Designing a nanobody against a glycoside hydrolase domain

The target is a glycoside hydrolase family 3 N-terminal domain-containing protein from Actinomycetes.

Target sequence: PTAVAQGNLSTSTLKHDAETWGHQLKKAGVNLNLAPVLDTVPKHFGNNPPIGDLDREYGHTTGRVRTHGLAYAAGMTAAGVDVTVKHFPGLGRVHGNTDTTAGVTDTTTTRHDSYLAPYAAAVKAGAPFVMMSTAIYRRIDPSHPAAFSRTIVTGMLRGDLGFRGVVISDDLGAARQVAKYSVGDRAVDFVKAGGDMVLTVDAGQAKTMTAALLKRARNNAGFEKKVNAAALLVLRAKQARGLL

Starting nanobody, numbered sequentially: QVQLVESGGGLVQAGGSLRLSCAASGRTSRIQTTGWFRQAQGKEREFVATIWKALNLPYYTNSVKGRFTISRDDATNTVYLQMNSLKPEDTAIYYCAASRLIIPPDLIEEEDFDYWGQGTQVTVSS

All structures and binding outcomes here are computed, not measured.

What happens when the binder takes L57V in CDR2, with R100G and I102T in CDR3? Result: it is predicted to bind much more weakly. Originally, binder Leu57 rests on target Leu244, Arg100 forms a salt bridge with target Glu224, and Ile102 lies against target Asn228, Ala231, Leu232 and Leu235. (Residues numbered above 200 are always the target's.) Shrinking these side chains plausibly removes both charge pairing and hydrophobic contact, but the new complex is too uncertain to interpret. The starting design remains the incumbent, the best so far.

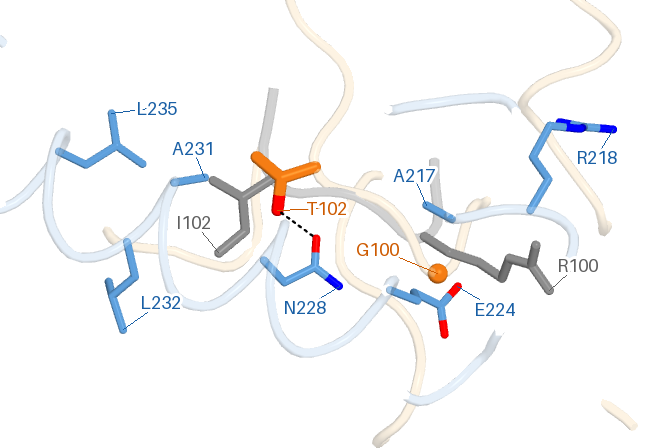
I102T and R100G near target Glu224, Asn228 and Leu232, with old side chains gray, new ones orange and target residues blue. Here and below, any dashes link polar atoms that lie close in one sampled model; the text goes by what most predictions agree on, which may be fewer bonds.

How does L57Y fare alongside L101T? Result: predicted binding is much weaker, and the incumbent stays. Leu101, in CDR3, sits against target Ala217 and Val227, a nonpolar patch that may suit threonine poorly. With no reliable placement of the new binder, its effect cannot be separated from that of tyrosine replacing Leu57.

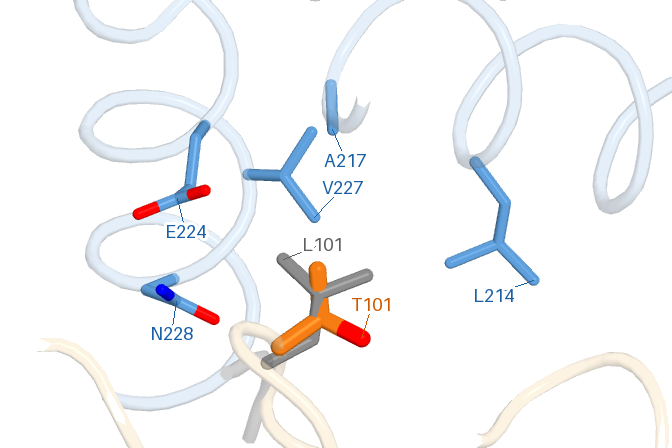
L101T beside target Ala217 and Val227.

What about I103V and P104L, neighbours in CDR3? Result: this design is predicted to bind more tightly and becomes the incumbent. Position 103 makes no lasting contact before or after. Neither does Pro104, but Leu104 reaches the helical target residues Ala231, Val234 and Leu235, while Ile102 gives up its contact with Leu235. Covering this hydrophobic patch is the likeliest explanation, although neither substitution is tested alone.

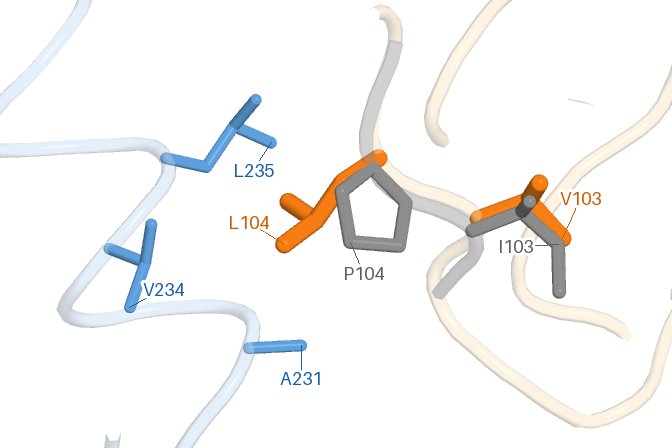
P104L and I103V with target Ala231, Val234 and Leu235.

Suppose CDR3 now takes R100E, L101P and D112Y? Result: the design is expected to bind much more weakly and is set aside. Arg100 pairs with target Glu224 and hydrogen-bonds to the backbone of Arg218, whereas Glu100 puts negative charge beside negative charge. Pro101 only grazes the target, and binder Glu111 loses its backbone hydrogen bond to Arg218. Tyr112 gains contact with Thr210 and Leu214, but repulsion and lost packing probably outweigh it.

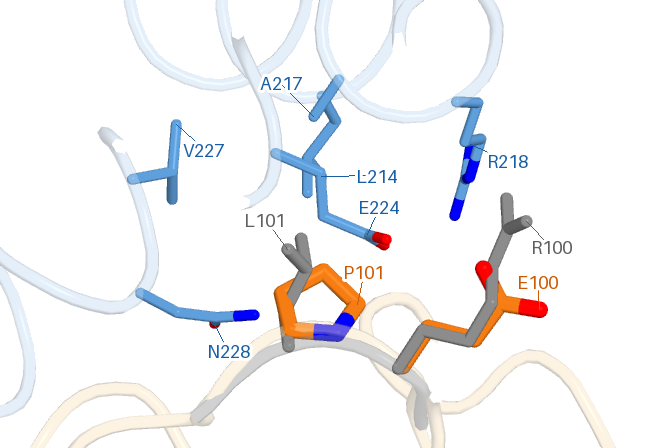
R100E and L101P near target Arg218, Glu224 and Val227.

What do D112I and F113Y do, further along CDR3? Result: tighter binding is predicted, and both are carried forward. Before and after, position 112 just brushes target Leu214 and Arg218, and position 113 brushes Arg218. The visible gain is next door, where binder Glu111 settles against Leu214. The loop may sit a little differently, but the contacts leave the improvement largely unexplained.

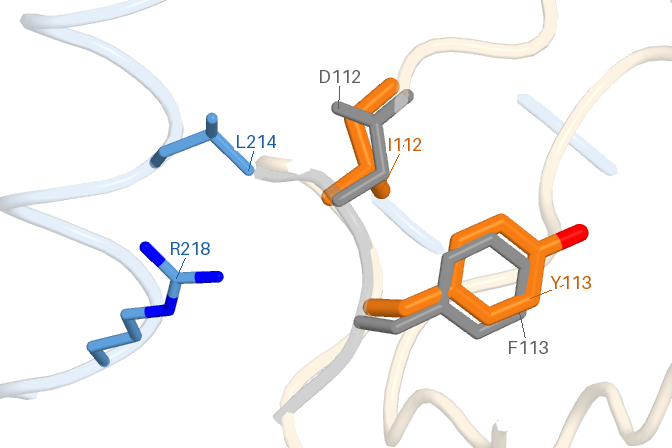
D112I and F113Y with target Leu214 and Arg218.

And I102T combined with D106F? Result: this design is predicted to bind much more weakly than the incumbent, which stands. Thr102 keeps the backbone hydrogen bond to target Asn228 and adds another to that residue, but trades contact with Leu232 for Leu235. Phe106, also in CDR3, loses the salt bridge from Asp106 to target Lys238 and finds no steady partner. An extra hydrogen bond apparently cannot pay for a smaller hydrophobic side chain and a lost charge pair together.

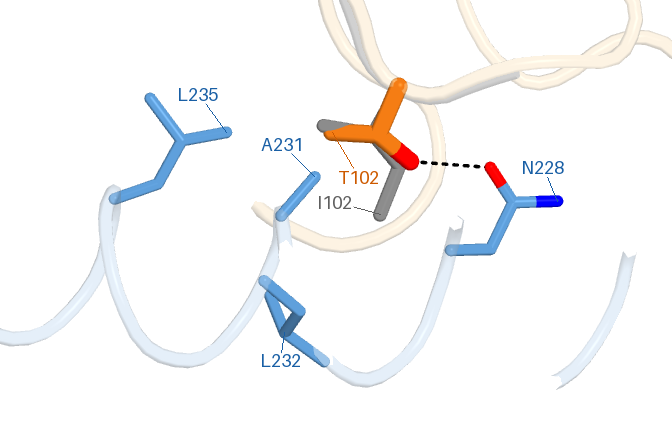
I102T among target Asn228, Ala231, Leu232 and Leu235.

Where do P105G and Y113L lead? Result: modelled binding is weaker, so neither is kept. Pro105 leans on target Leu244, and glycine loses that contact. Nearby, Leu104 leaves Val234 and Leu235, and Asp106 parts from Lys238, though Ile102 regains Leu235. Since position 113 still only skims Arg218, a reasonable inference is that proline's rigid ring holds this stretch of CDR3 in shape.

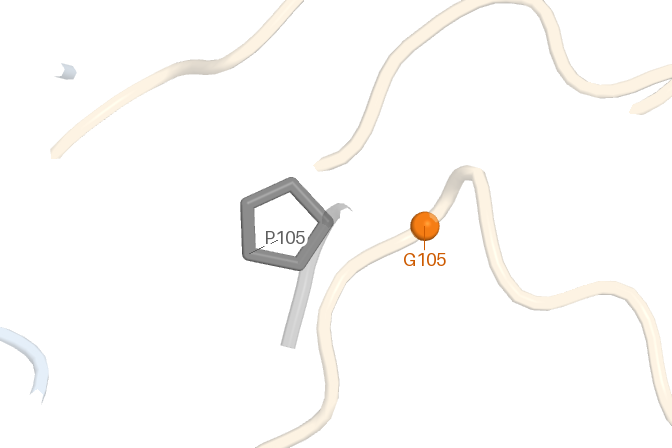
P105G, with the old binder laid onto the new pose and no target residue close enough to draw.

How does the binder respond to L55M in CDR2, plus D106N? Result: predicted binding is about the same, and the incumbent is retained. Met55 preserves leucine's contacts with target Leu232 and Leu235 and also reaches Gln239. Neutral Asn106 loses the salt bridge to Lys238. Either the effects cancel or that bridge contributes little.

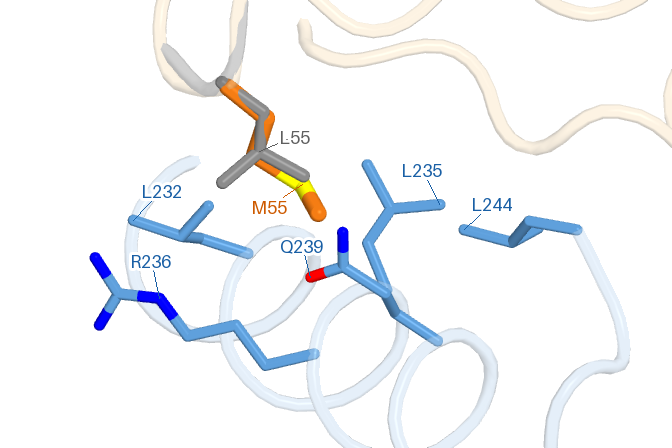
L55M near target Leu232, Leu235 and Gln239.

What follows from R30S in CDR1, with I112F? Result: there is little predicted change, and neither is adopted here. Ser30 gives up arginine's salt bridge to target Glu224. Phe112 lies against Thr210 and Leu214, making fuller contact than isoleucine, while binder Leu101 slips off Val227. Arg30 looks dispensable, perhaps because Arg100 already pairs with Glu224, though offsetting effects are possible.

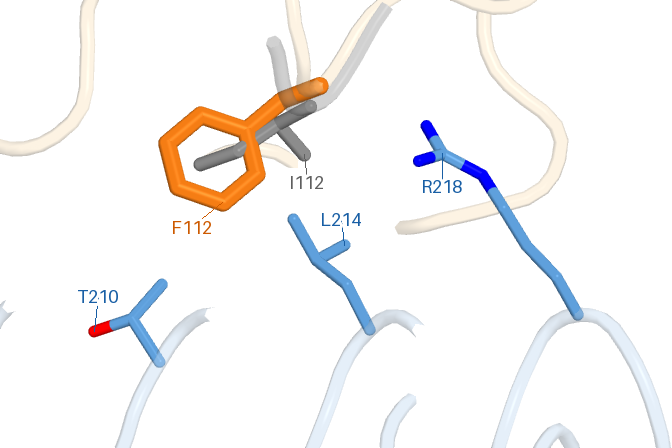
I112F with target Thr210, Leu214 and Arg218.

What if R30S comes with L55G and D106E? Result: the design is predicted to bind more tightly, making it the new incumbent. Ser30 again drops the bridge to target Glu224, and Gly55 gives up Leu232 and Leu235, but binder Leu57 now meets Leu235. Glu106 maintains the salt bridge to Lys238 with a longer side chain. Glycine may let CDR2 settle differently, or glutamate may reach the lysine more comfortably; no single substitution can be credited.

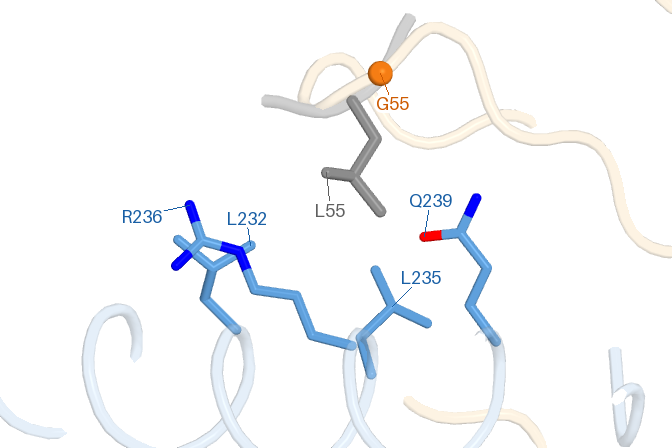
L55G near target Leu232, Leu235 and Gln239.

How do P58W in CDR2 and L101S compare with that incumbent? Result: they are predicted to weaken binding and are dropped. Trp58, like proline, hardly reaches target Leu244, and binder Trp52 loses its contact there. Ser101 exchanges leucine's contact with Val227 for a hydrogen bond to Arg218. That target arginine loses its hydrogen bond to Glu111 and now lies close to the similarly charged Arg100. Leucine may therefore help organize its neighbours as well as cover Val227.

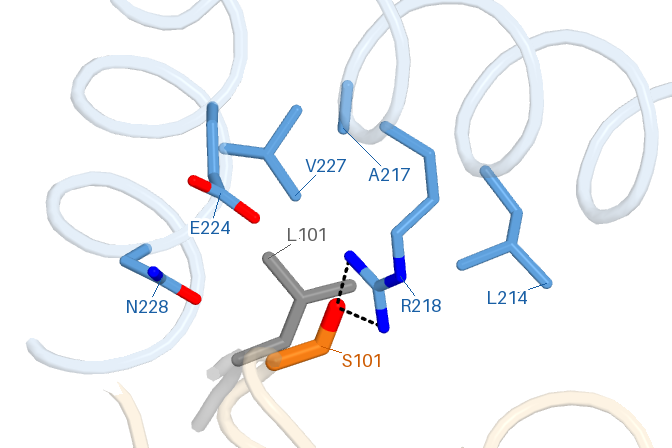
L101S near target Arg218 and Val227.

What is the effect of W52I in CDR2, together with L104D? Result: much weaker binding is predicted, leaving the incumbent in place. Trp52 spans target Leu235 and Leu244, while isoleucine only grazes Leu235. Asp104 still touches Leu235 and gains a salt bridge to Lys238, but abandons Ala231 and Val234. Binder Leu57 and Tyr59 also lose their target contacts, although Ile112 gains Leu214. The new charge pair seems a poor exchange for so much hydrophobic contact.

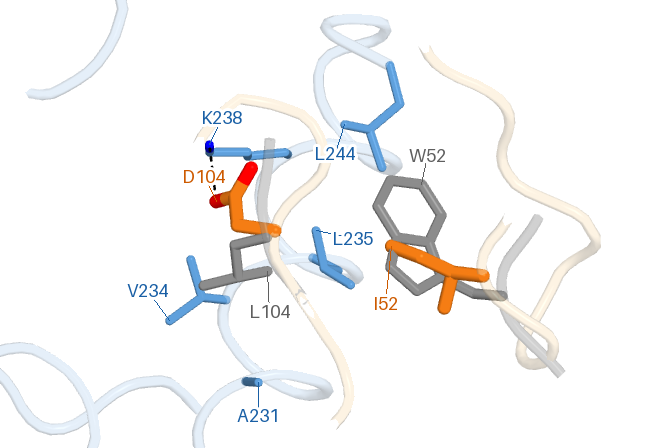
L104D and W52I with target Ala231, Val234, Leu235, Lys238 and Leu244.

What about A54W in CDR2, paired with I102T? Result: this binder is also expected to bind much more weakly, and it is discarded. Ala54 scarcely meets target Leu232, whereas tryptophan covers Leu232, Leu235, Arg236 and Gln239, seemingly displacing binder Leu57 from Leu235 and Gln239. Thr102 again adds a hydrogen bond to Asn228 but loses Leu232, and Arg100 sits near the like charge of Arg218. Every design containing I102T fares much worse, which casts suspicion on it, though it never appears alone.

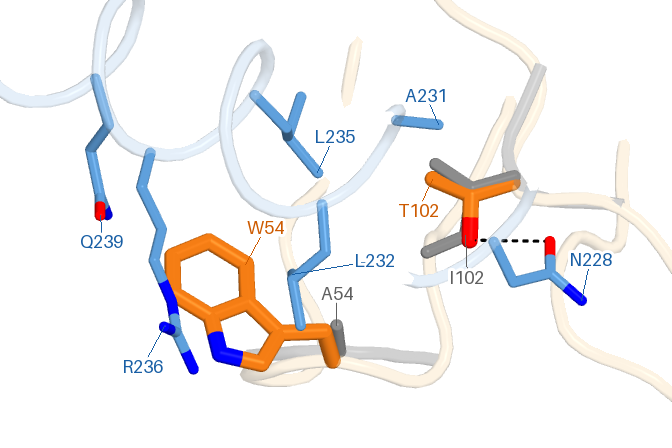
I102T and A54W with target Asn228, Leu232, Leu235, Arg236 and Gln239.

How does Y59M in CDR2 fare with P105D? Result: predicted binding falls sharply, and the incumbent holds. Tyr59 rests against target Leu244, but methionine makes no lasting contact. Pro105 lightly touches Lys238 and Leu244; Asp105 only brushes Lys238, forming no salt bridge. Trp52 also loses Leu244, and Leu57 loses Gln239. Losing the aromatic ring, the proline's rigidity or both probably loosens this edge of the interface.

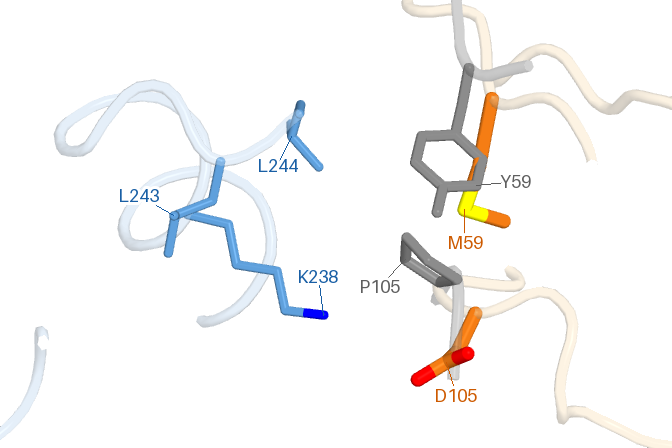
P105D and Y59M near target Lys238 and Leu244.

The best design overall carries R30S, L55G, I103V, P104L, D106E, D112I and F113Y. It is predicted to bind much more tightly than the starting nanobody, with a confidently modelled interface.

Final sequence: QVQLVESGGGLVQAGGSLRLSCAASGRTSSIQTTGWFRQAQGKEREFVATIWKAGNLPYYTNSVKGRFTISRDDATNTVYLQMNSLKPEDTAIYYCAASRLIVLPELIEEEIYDYWGQGTQVTVSS

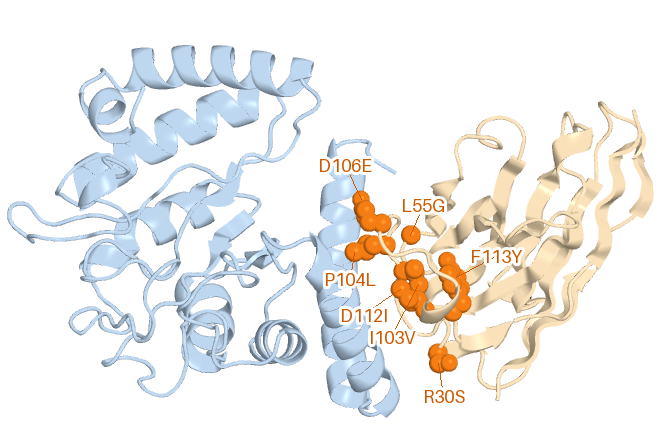
The final complex, with the target pale blue, the binder pale orange and side chains that differ from the start as orange spheres.

What does this target want from a binder? The predictions favor hydrophobic coverage of its helical face: Leu101 on Val227, Ile102 on Ala231 and Leu232, and Leu104 on Ala231, Val234 and Leu235. From CDR2, they favor Leu57 on Leu235 and the aromatic Trp52 and Tyr59 around Leu244, with Pro105 apparently steadying CDR3 nearby.

Around this core they favor complementary charges: Arg100 against Glu224, Asp114 against Arg218 and, less decisively, Glu106 against Lys238. The backbones of binder residues 100 and 102 hydrogen-bond to Asn228, and that of Glu111 to Arg218. Positions 30, 55 and 112 appear more forgiving.

Although substitutions are only tested in combination, the predictions argue against an acid at binder position 100, polar residues at 101, 102 or 104, replacing Pro105, and removing the aromatics at 52 and 59. Here, a new hydrogen bond or salt bridge does not appear to repay lost hydrophobic contact.